# Tuning a minibinder against a bacterial PTS EIIA domain

The target is a bacterial PTS EIIA type-2 domain-containing protein. Its binding site is mostly helix and loop, with hydrophobic side chains interspersed among polar and charged ones.

Target sequence: MLMKIYQYLQPENIYLDVPLDDKDAVLWFVAEAFASKGVVKDSTLLYEGMKQREETMSTGIGHGIGIPHAASNETSRPALVLVRLLRAVNFDSIDGKPVKIVLALVVPGEKVDTHLQMLAGVARLCQNPDFVNIVNAASDSSALGKQIENLEEATTLL

Starting binder, 66 residues: MLAELLEGMDIPDIAIFSYLATYTERSSLSESEAVRKVYDAAVRFVGRDAADEILRRYRRYRRRRR

Folding the sequences together gives this model.
């Protein structure tokens, strides 16, 4: 009974071909993106939370994917931002490969169940090579959002 | 090495392991309380077998850091 992620990836939460130079720039970008959408009020506080999380263990989970995340007391619901970087960025990933696809996650406070539910759903989607292929091939955010929905509704994880 | 410790795990299990390791470092709970909280949630989302393997990998990780 896996969480389906597409409902959190509306076109306004999808950024394509973003030119960023390093992991720190990625963390700032997603923190600002969440703030610009009213998910949080304080982008600096969110950035610092993500940075502190990142310093303990990289959120570069391999296969060119990063899932930077933090809890925030400024939001009452989970939120996601998808970023396809213009160039892959060194993320100190577990497999040593640079990150090109970023799925950033913010969840309310100390809600461990919600955090794990979202992380498991995001990670499972990222494990699907069809997801990686459609993200890499996408030309616009609206089309990508729909393709992700279609993929998750098909329920096949081949 | 972290890559060696996580060898053979799929992406969802790695993500949950990473969360567990970080949560226990930053939580105000005791390590045993923090681990229990994360483990109980992990069983619900990846199943008991995966959660048990994540916990075994976490215990090895902690031994290396002591």
């Amino acid at each position: 009974m896996l969480m389906k992620i597409y409902q959190y990836l509306q076109p306004e939460n999808i950024y394509l071909d973003v030119p960023l130079d390093d992991k720190d720039a990625v963390l700032w970008f997603v923190a600002e993106a969440f703030a610009s959408k009213g998910v949080v009020k304080d982008s600096t506080l969110l950035y610092e939370g993500m940075k502190q999380r990142e310093e303990t263990m990289s959120t570069g989970i391999g296969h060119g994917i990063g899932i930077p995340h933090a809890a925030s007391n400024e939001t009452s619901r989970p939120a996601l931002v998808l970023v396809r970087l213009l160039r892959a960025v060194n993320f100190d990933s577990i497999d040593g490969k640079p990150v090109k696809i970023v799925l950033a996650l913010v969840v309310p406070g100390e809600k461990v169940d919600t955090h794990l539910q979202m992380l498991a759903g995001v990670a499972r989607l990222c494990q699907n090579p069809d997801f990686v292929n459609i993200v890499n091939a996408a030309s616009d955010s609206s089309a990508l959002g729909k393709q992700i929905e279609n993929l998750e509704e098909a329920t096949t994880l081949l | 090495m972290l890559a060696e410790l996580l060898e053979g795990m799929d992406i969802p299990d790695i993500a949950i392991f990473s969360y567990l390791a970080t949560y226990t470092e930053r939580s105000s709970l005791s390590e045993s309380e923090a681990v229990r909280k994360v483990y109980d949630a992990a069983v619900r989302f990846v199943g008991r077998d995966a959660a048990d393997e994540i916990l075994r990998r976490y215990r090895r990780y902690r031994r290396r850091r002591r």

Binder helix 2 supplies most of the interface, meeting target residues including R53, M57, I61, L116 and Q127. Helix 1 lies against target I94, and helix 3 against target V112, D113, L116 and Q117. All structures and binding outcomes here are computational estimates, and none has been measured. Each variant is built on the best design so far, called the template.

## Variant 1

The first change is A to M at position 41, in helix 3, where alanine rests against target D113 and L116. This variant is predicted to lower affinity, so the template stays.

Methionine keeps both neighbors, but binder R44 loses its salt bridge to target D113, and binder F45 also loses touch with that aspartate. The longer side chain probably crowds this patch.

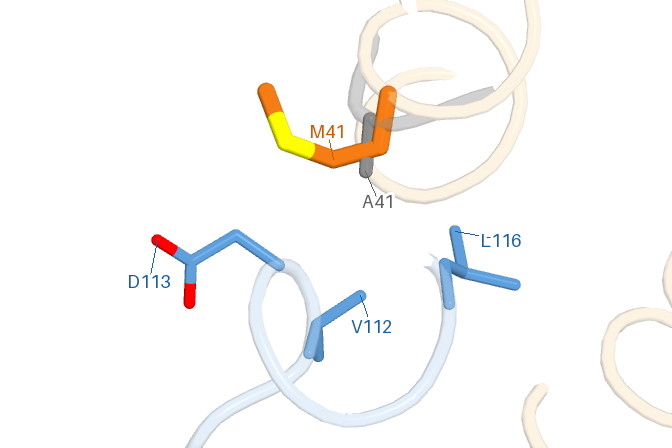
A to M at position 41 near target V112, D113 and L116, with the old side chain gray, the new one orange and target residues blue. Throughout, dashed lines are the polar contacts of just the one model drawn; a bond that most other predictions lack is treated as absent in the text.

## Variant 2

This variant combines I to M at position 14, beside target I94, with A to Y at position 41, beside target D113 and L116. The computed outcome against the template is a large loss, and both are dropped.

M14 still touches target I94, and Y41 adds target V112, but the R44 salt bridge disappears again. Bulk at 41 is a plausible cause, though M14 may contribute.

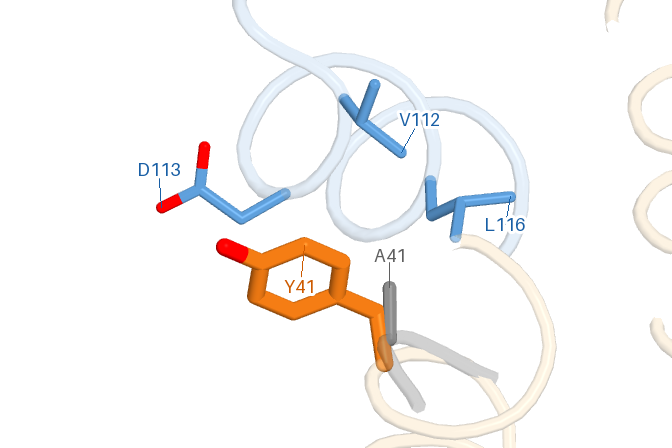
A to Y at position 41, with target V112, D113 and L116.

## Variant 3

Next is A to R at position 3, where helix 1 only grazes target I94. Once this change is made, predicted binding stays about level, and the template keeps alanine.

Arginine lies against target D95 and hydrogen bonds to the backbone of target I94 and D95. Such peripheral bonds may do little more than replace bonds to water.

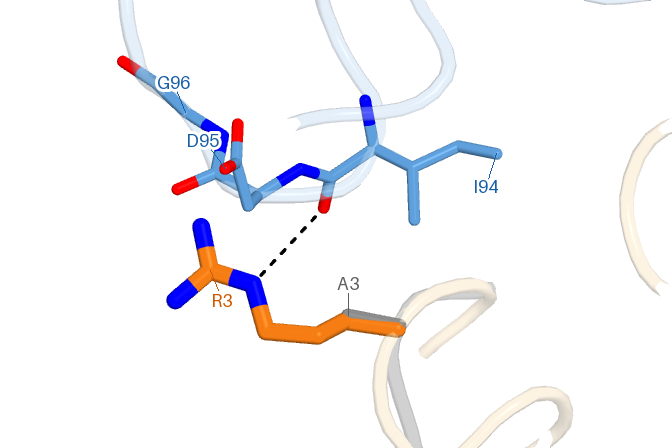
A to R at position 3, with target I94, D95 and G96.

## Variant 4

Y to L at position 19 replaces a helix 2 ring nestled against target H115, L116 and L119. The variant is modelled as sharply affinity-lowering and is set aside.

Leucine touches the same residues, and binder S18 and Y23 gain hydrogen bonds. Further along, however, binder D10 loses target Q127, while I11 loses target H63 and its backbone hydrogen bond to Q127. The ring may help seat the whole helix.

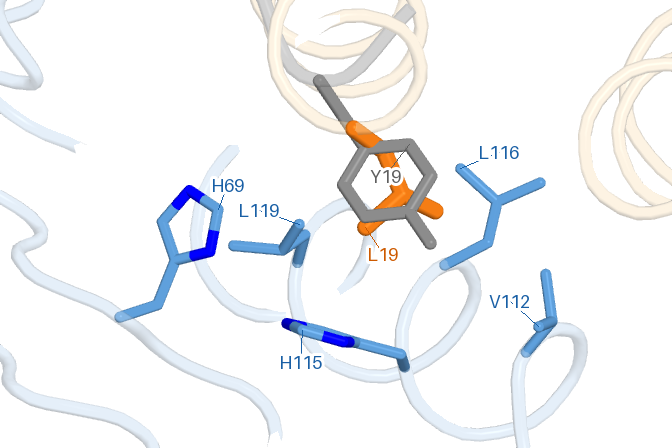
Y to L at position 19, with target H115, L116 and L119.

## Variant 5

I to Q at position 11 comes with I to V at position 16. Binder I11 contacts target I61, H63, A123 and Q127, while I16 meets target L116. Compared with the template, the predicted result is a large loss, so neither stays.

The binder cannot be placed reliably, leaving its new contacts unknown. A polar amide in a largely hydrophobic patch could be costly, as could shortening residue 16.

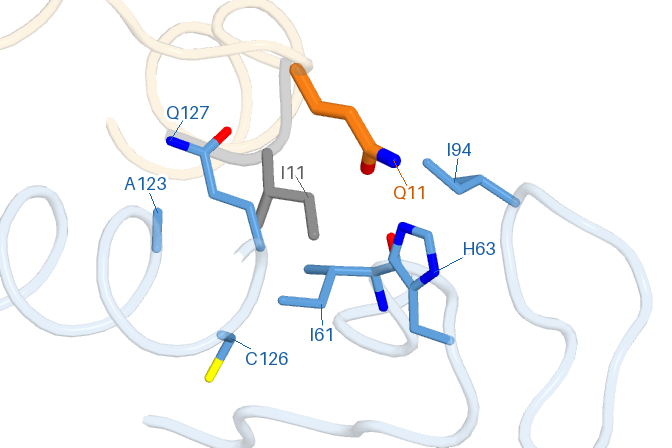
I to Q at position 11, with target I61, H63, A123 and Q127.

## Variant 6

A to S at position 3 alters the alanine that skims target I94. With serine in place, the modelled interaction is preserved, and the template is unchanged.

Serine makes the same glancing contact. Together with the arginine result, this suggests position 3 contributes little.

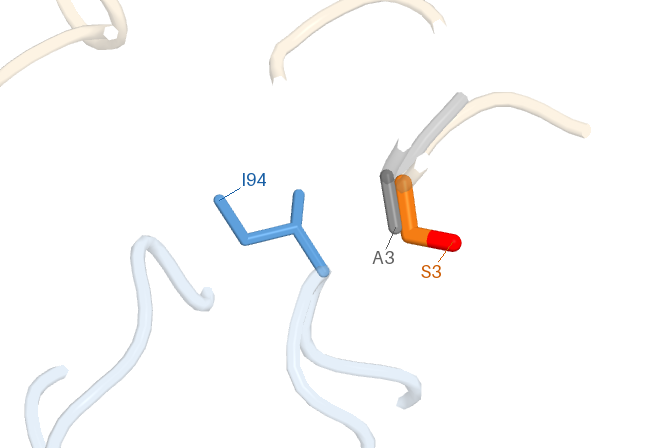
A to S at position 3, with target I94.

## Variant 7

L to I at position 2 reshapes a helix 1 side chain touching target M57 and I94. The change is predicted to preserve affinity and is not adopted.

Isoleucine only brushes target M57, and binder E25 loses target T56. Neither the leucine's fuller contact nor that glutamate contact appears essential.

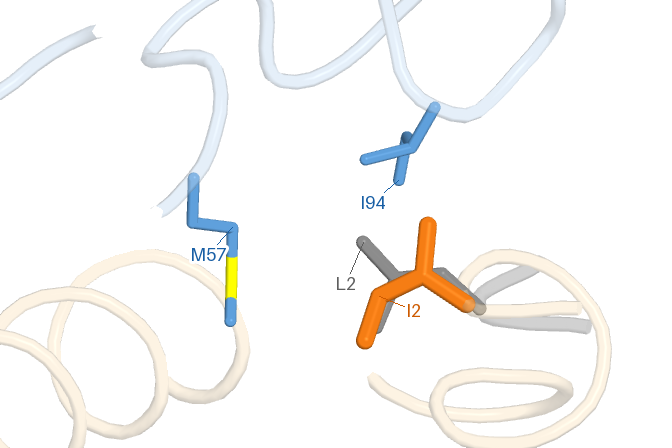
L to I at position 2, with target M57 and I94.

## Variant 8

Here Y to L at position 19 joins T to E at position 22. The tyrosine contacts target H115, L116 and L119; the threonine touches target R53 and T56, hydrogen bonding to R53. The computed binding outcome is a heavy loss, and the template stands.

No dependable bound arrangement emerges. Glutamate could in principle pair with target R53, but it does not rescue L19, which is already damaging alone. Its own effect is unresolved.

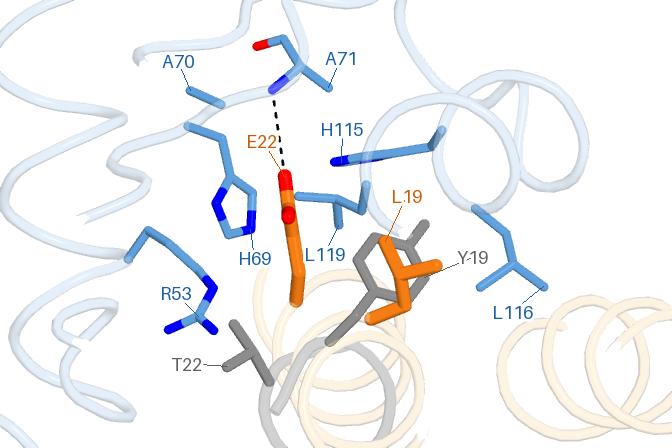
Y to L at position 19 and T to E at position 22, with target R53, H69, H115, L116 and L119.

## Variant 9

I to L at position 11 moves a methyl branch on the side chain facing target I61, H63, A123 and Q127. Once it is made, the predicted interaction is strengthened, and this variant becomes the template.

Leucine retains target I61, A123 and Q127, including the backbone hydrogen bond, while H63 drops away in this model. No added contact explains the gain; leucine may fit more comfortably, and it generally favors helices more than isoleucine does.

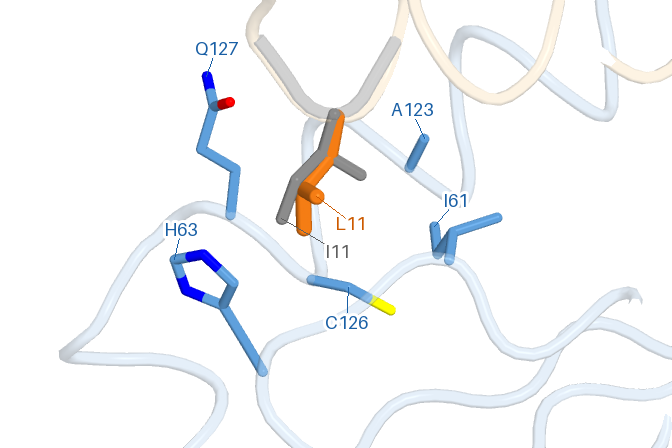
I to L at position 11, with target I61, H63, A123, C126 and Q127.

## Variant 10

R to L at position 26 replaces a helix 2 arginine that reaches target Q52 in the starting design but has no consistent partner in this template. The variant is computed to be affinity-preserving, and arginine stays.

Leucine leans on target Q52, a polar neighbor that probably offers little hydrophobic reward.

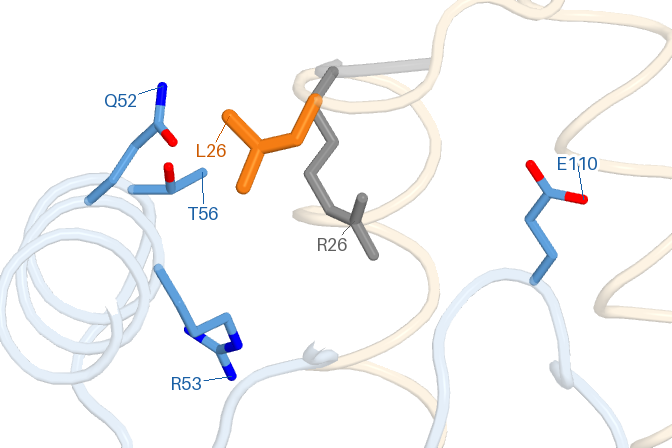
R to L at position 26, with target Q52, R53 and T56.

## Variant 11

P to N at position 12 is paired with Y to M at position 23. The proline sits against target A123 and R124, the tyrosine against target V112. Relative to the template, predicted binding suffers a large loss, and both are discarded.

The complex is too uncertain to read contacts from. Losing proline's rigidity near the start of helix 2, or the aromatic cover over target V112, could be responsible.

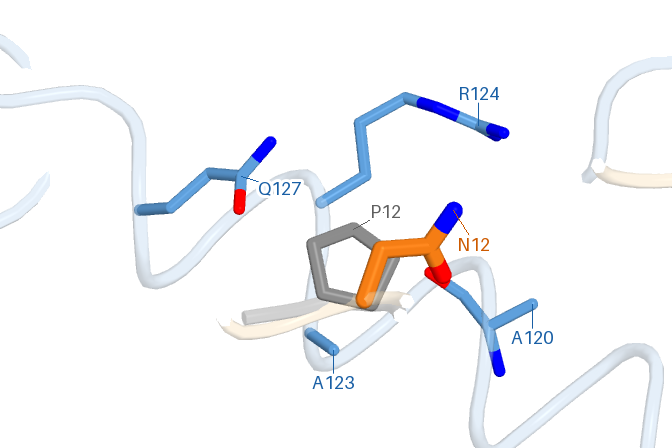
P to N at position 12, with target A120, A123, R124 and Q127.

## Variant 12

A to V at position 21 enlarges a helix 2 residue touching target M57. After this change, binding is expected to remain much as in the template, which is retained.

Valine meets the same methionine and nothing new. That flexible target side chain may simply accommodate the extra bulk.

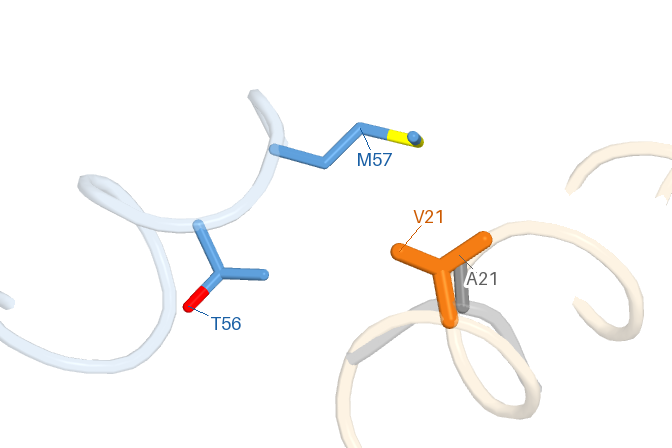
A to V at position 21, with target T56 and M57.

## Variant 13

L to W at position 6 accompanies L to E at position 11. Binder L6 touches target I94, and L11 touches target I61, A123 and Q127. The pair is predicted to lower affinity severely and is rejected.

There is no trustworthy bound model. Burying a charge beside target I61 is probably unfavorable, echoing variant 5, but the bulky tryptophan could also interfere.

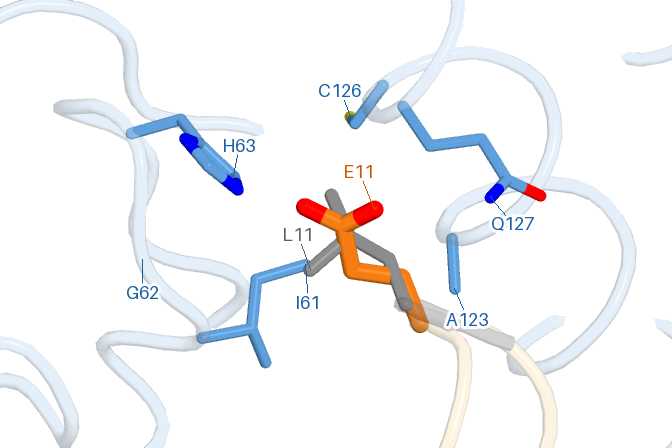
L to E at position 11, with target I61, H63, A123 and Q127.

## Variant 14

The changes are T to S at position 22, against target R53 and T56, and F to Q at position 45, against target D113, L116 and Q117. The modelled outcome is a gain in binding, and both enter the template alongside L11.

S22 keeps target R53 and hydrogen bonds to target T56, while Q45 retains target L116 and Q117. Binder S18 gains contact with target M57 and backbone-mediated hydrogen bonds with target R53 and S58. Serine may let helix 2 settle closer, and glutamine may suit its partly polar surroundings, but neither change is tested alone.

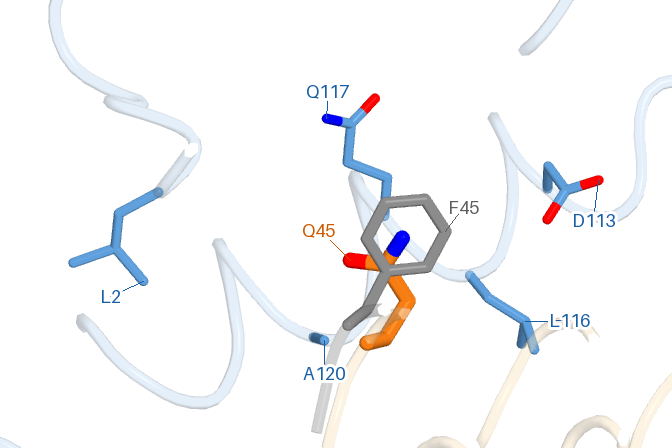
F to Q at position 45, with target D113, L116, Q117 and A120.

## Variant 15

P to A at position 12 removes the ring resting on target A123 and R124. With that change made, the predicted interaction is preserved, and the template keeps proline.

Alanine only skims target A120, A123 and R124. Binder D10 loses target Q127, while Q45 gains a backbone hydrogen bond to target R124, perhaps compensating. Proline looks dispensable here, so variant 11 more likely suffers from asparagine, methionine or their combination.

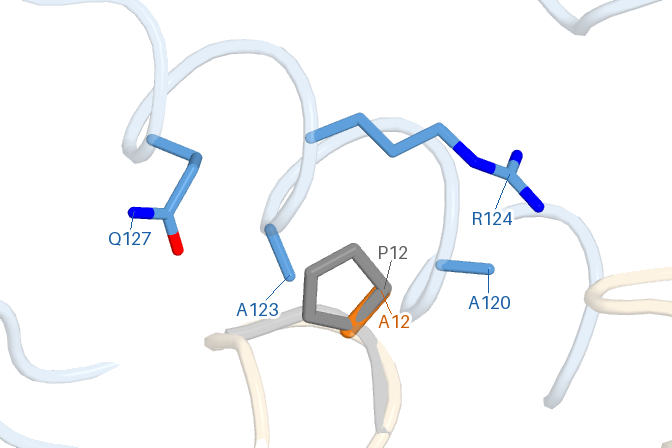
P to A at position 12, with target A120, A123, R124 and Q127.

## Variant 16

S to K at position 18 is combined with A to V at position 21. Both original residues touch target M57, and the serine hydrogen bonds to target R53 and the S58 backbone. The variant is modelled as affinity-preserving and is not carried forward.

Both replacements keep target M57. Lysine gives up target R53 but bonds to the backbone of target S58 and G60, while binder S22 switches its hydrogen bond from target T56 to R53. The polar network appears to rearrange at little net cost.

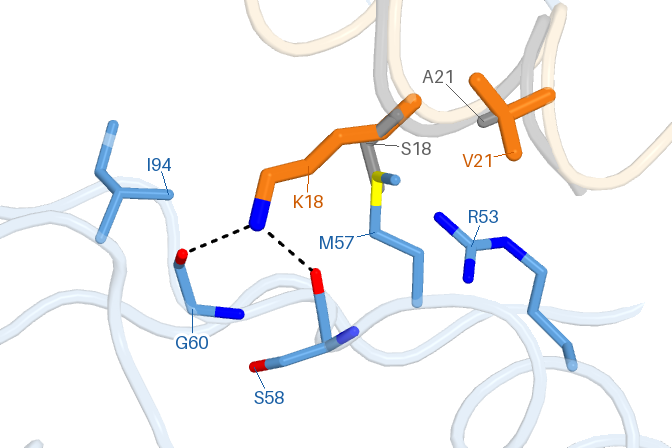
S to K at position 18 and A to V at position 21, with target R53, M57, S58 and G60.

## The resulting design and what the target wants

Variant 14 is the best overall, with a confidently modelled interface and better predicted binding than the start. It carries I to L at position 11, T to S at position 22 and F to Q at position 45.

Final sequence: MLAELLEGMDLPDIAIFSYLASYTERSSLSESEAVRKVYDAAVRQVGRDAADEILRRYRRYRRRRR

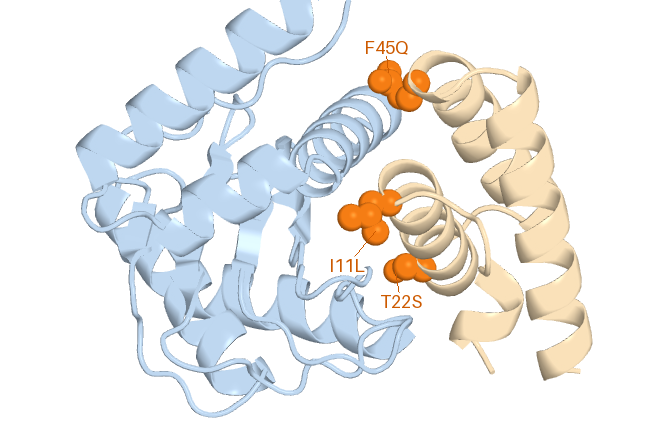
The final complex, with the target pale blue, the binder pale orange and side chains that differ from the start as orange spheres.

The predictions favor an interface carried by binder helix 2. At position 11, leucine is the best residue tried against target I61, A123 and Q127, and at position 19 tyrosine is strongly preferred to leucine over target H115, L116 and L119. Near target R53, T56 and S58, they favor hydrogen bond donors: serine or lysine at 18 and serine at 22, the latter supported only together with glutamine at 45. On helix 3, a small alanine at 41 appears to leave room for the salt bridge between binder R44 and target D113.

Binder positions 2, 3, 12, 21 and 26 tolerate the single changes tried, without predicted benefit. The models argue against bulk at 41 and against losing the ring at 19. Polar or charged residues at 11 also look risky, although that evidence comes only from paired changes.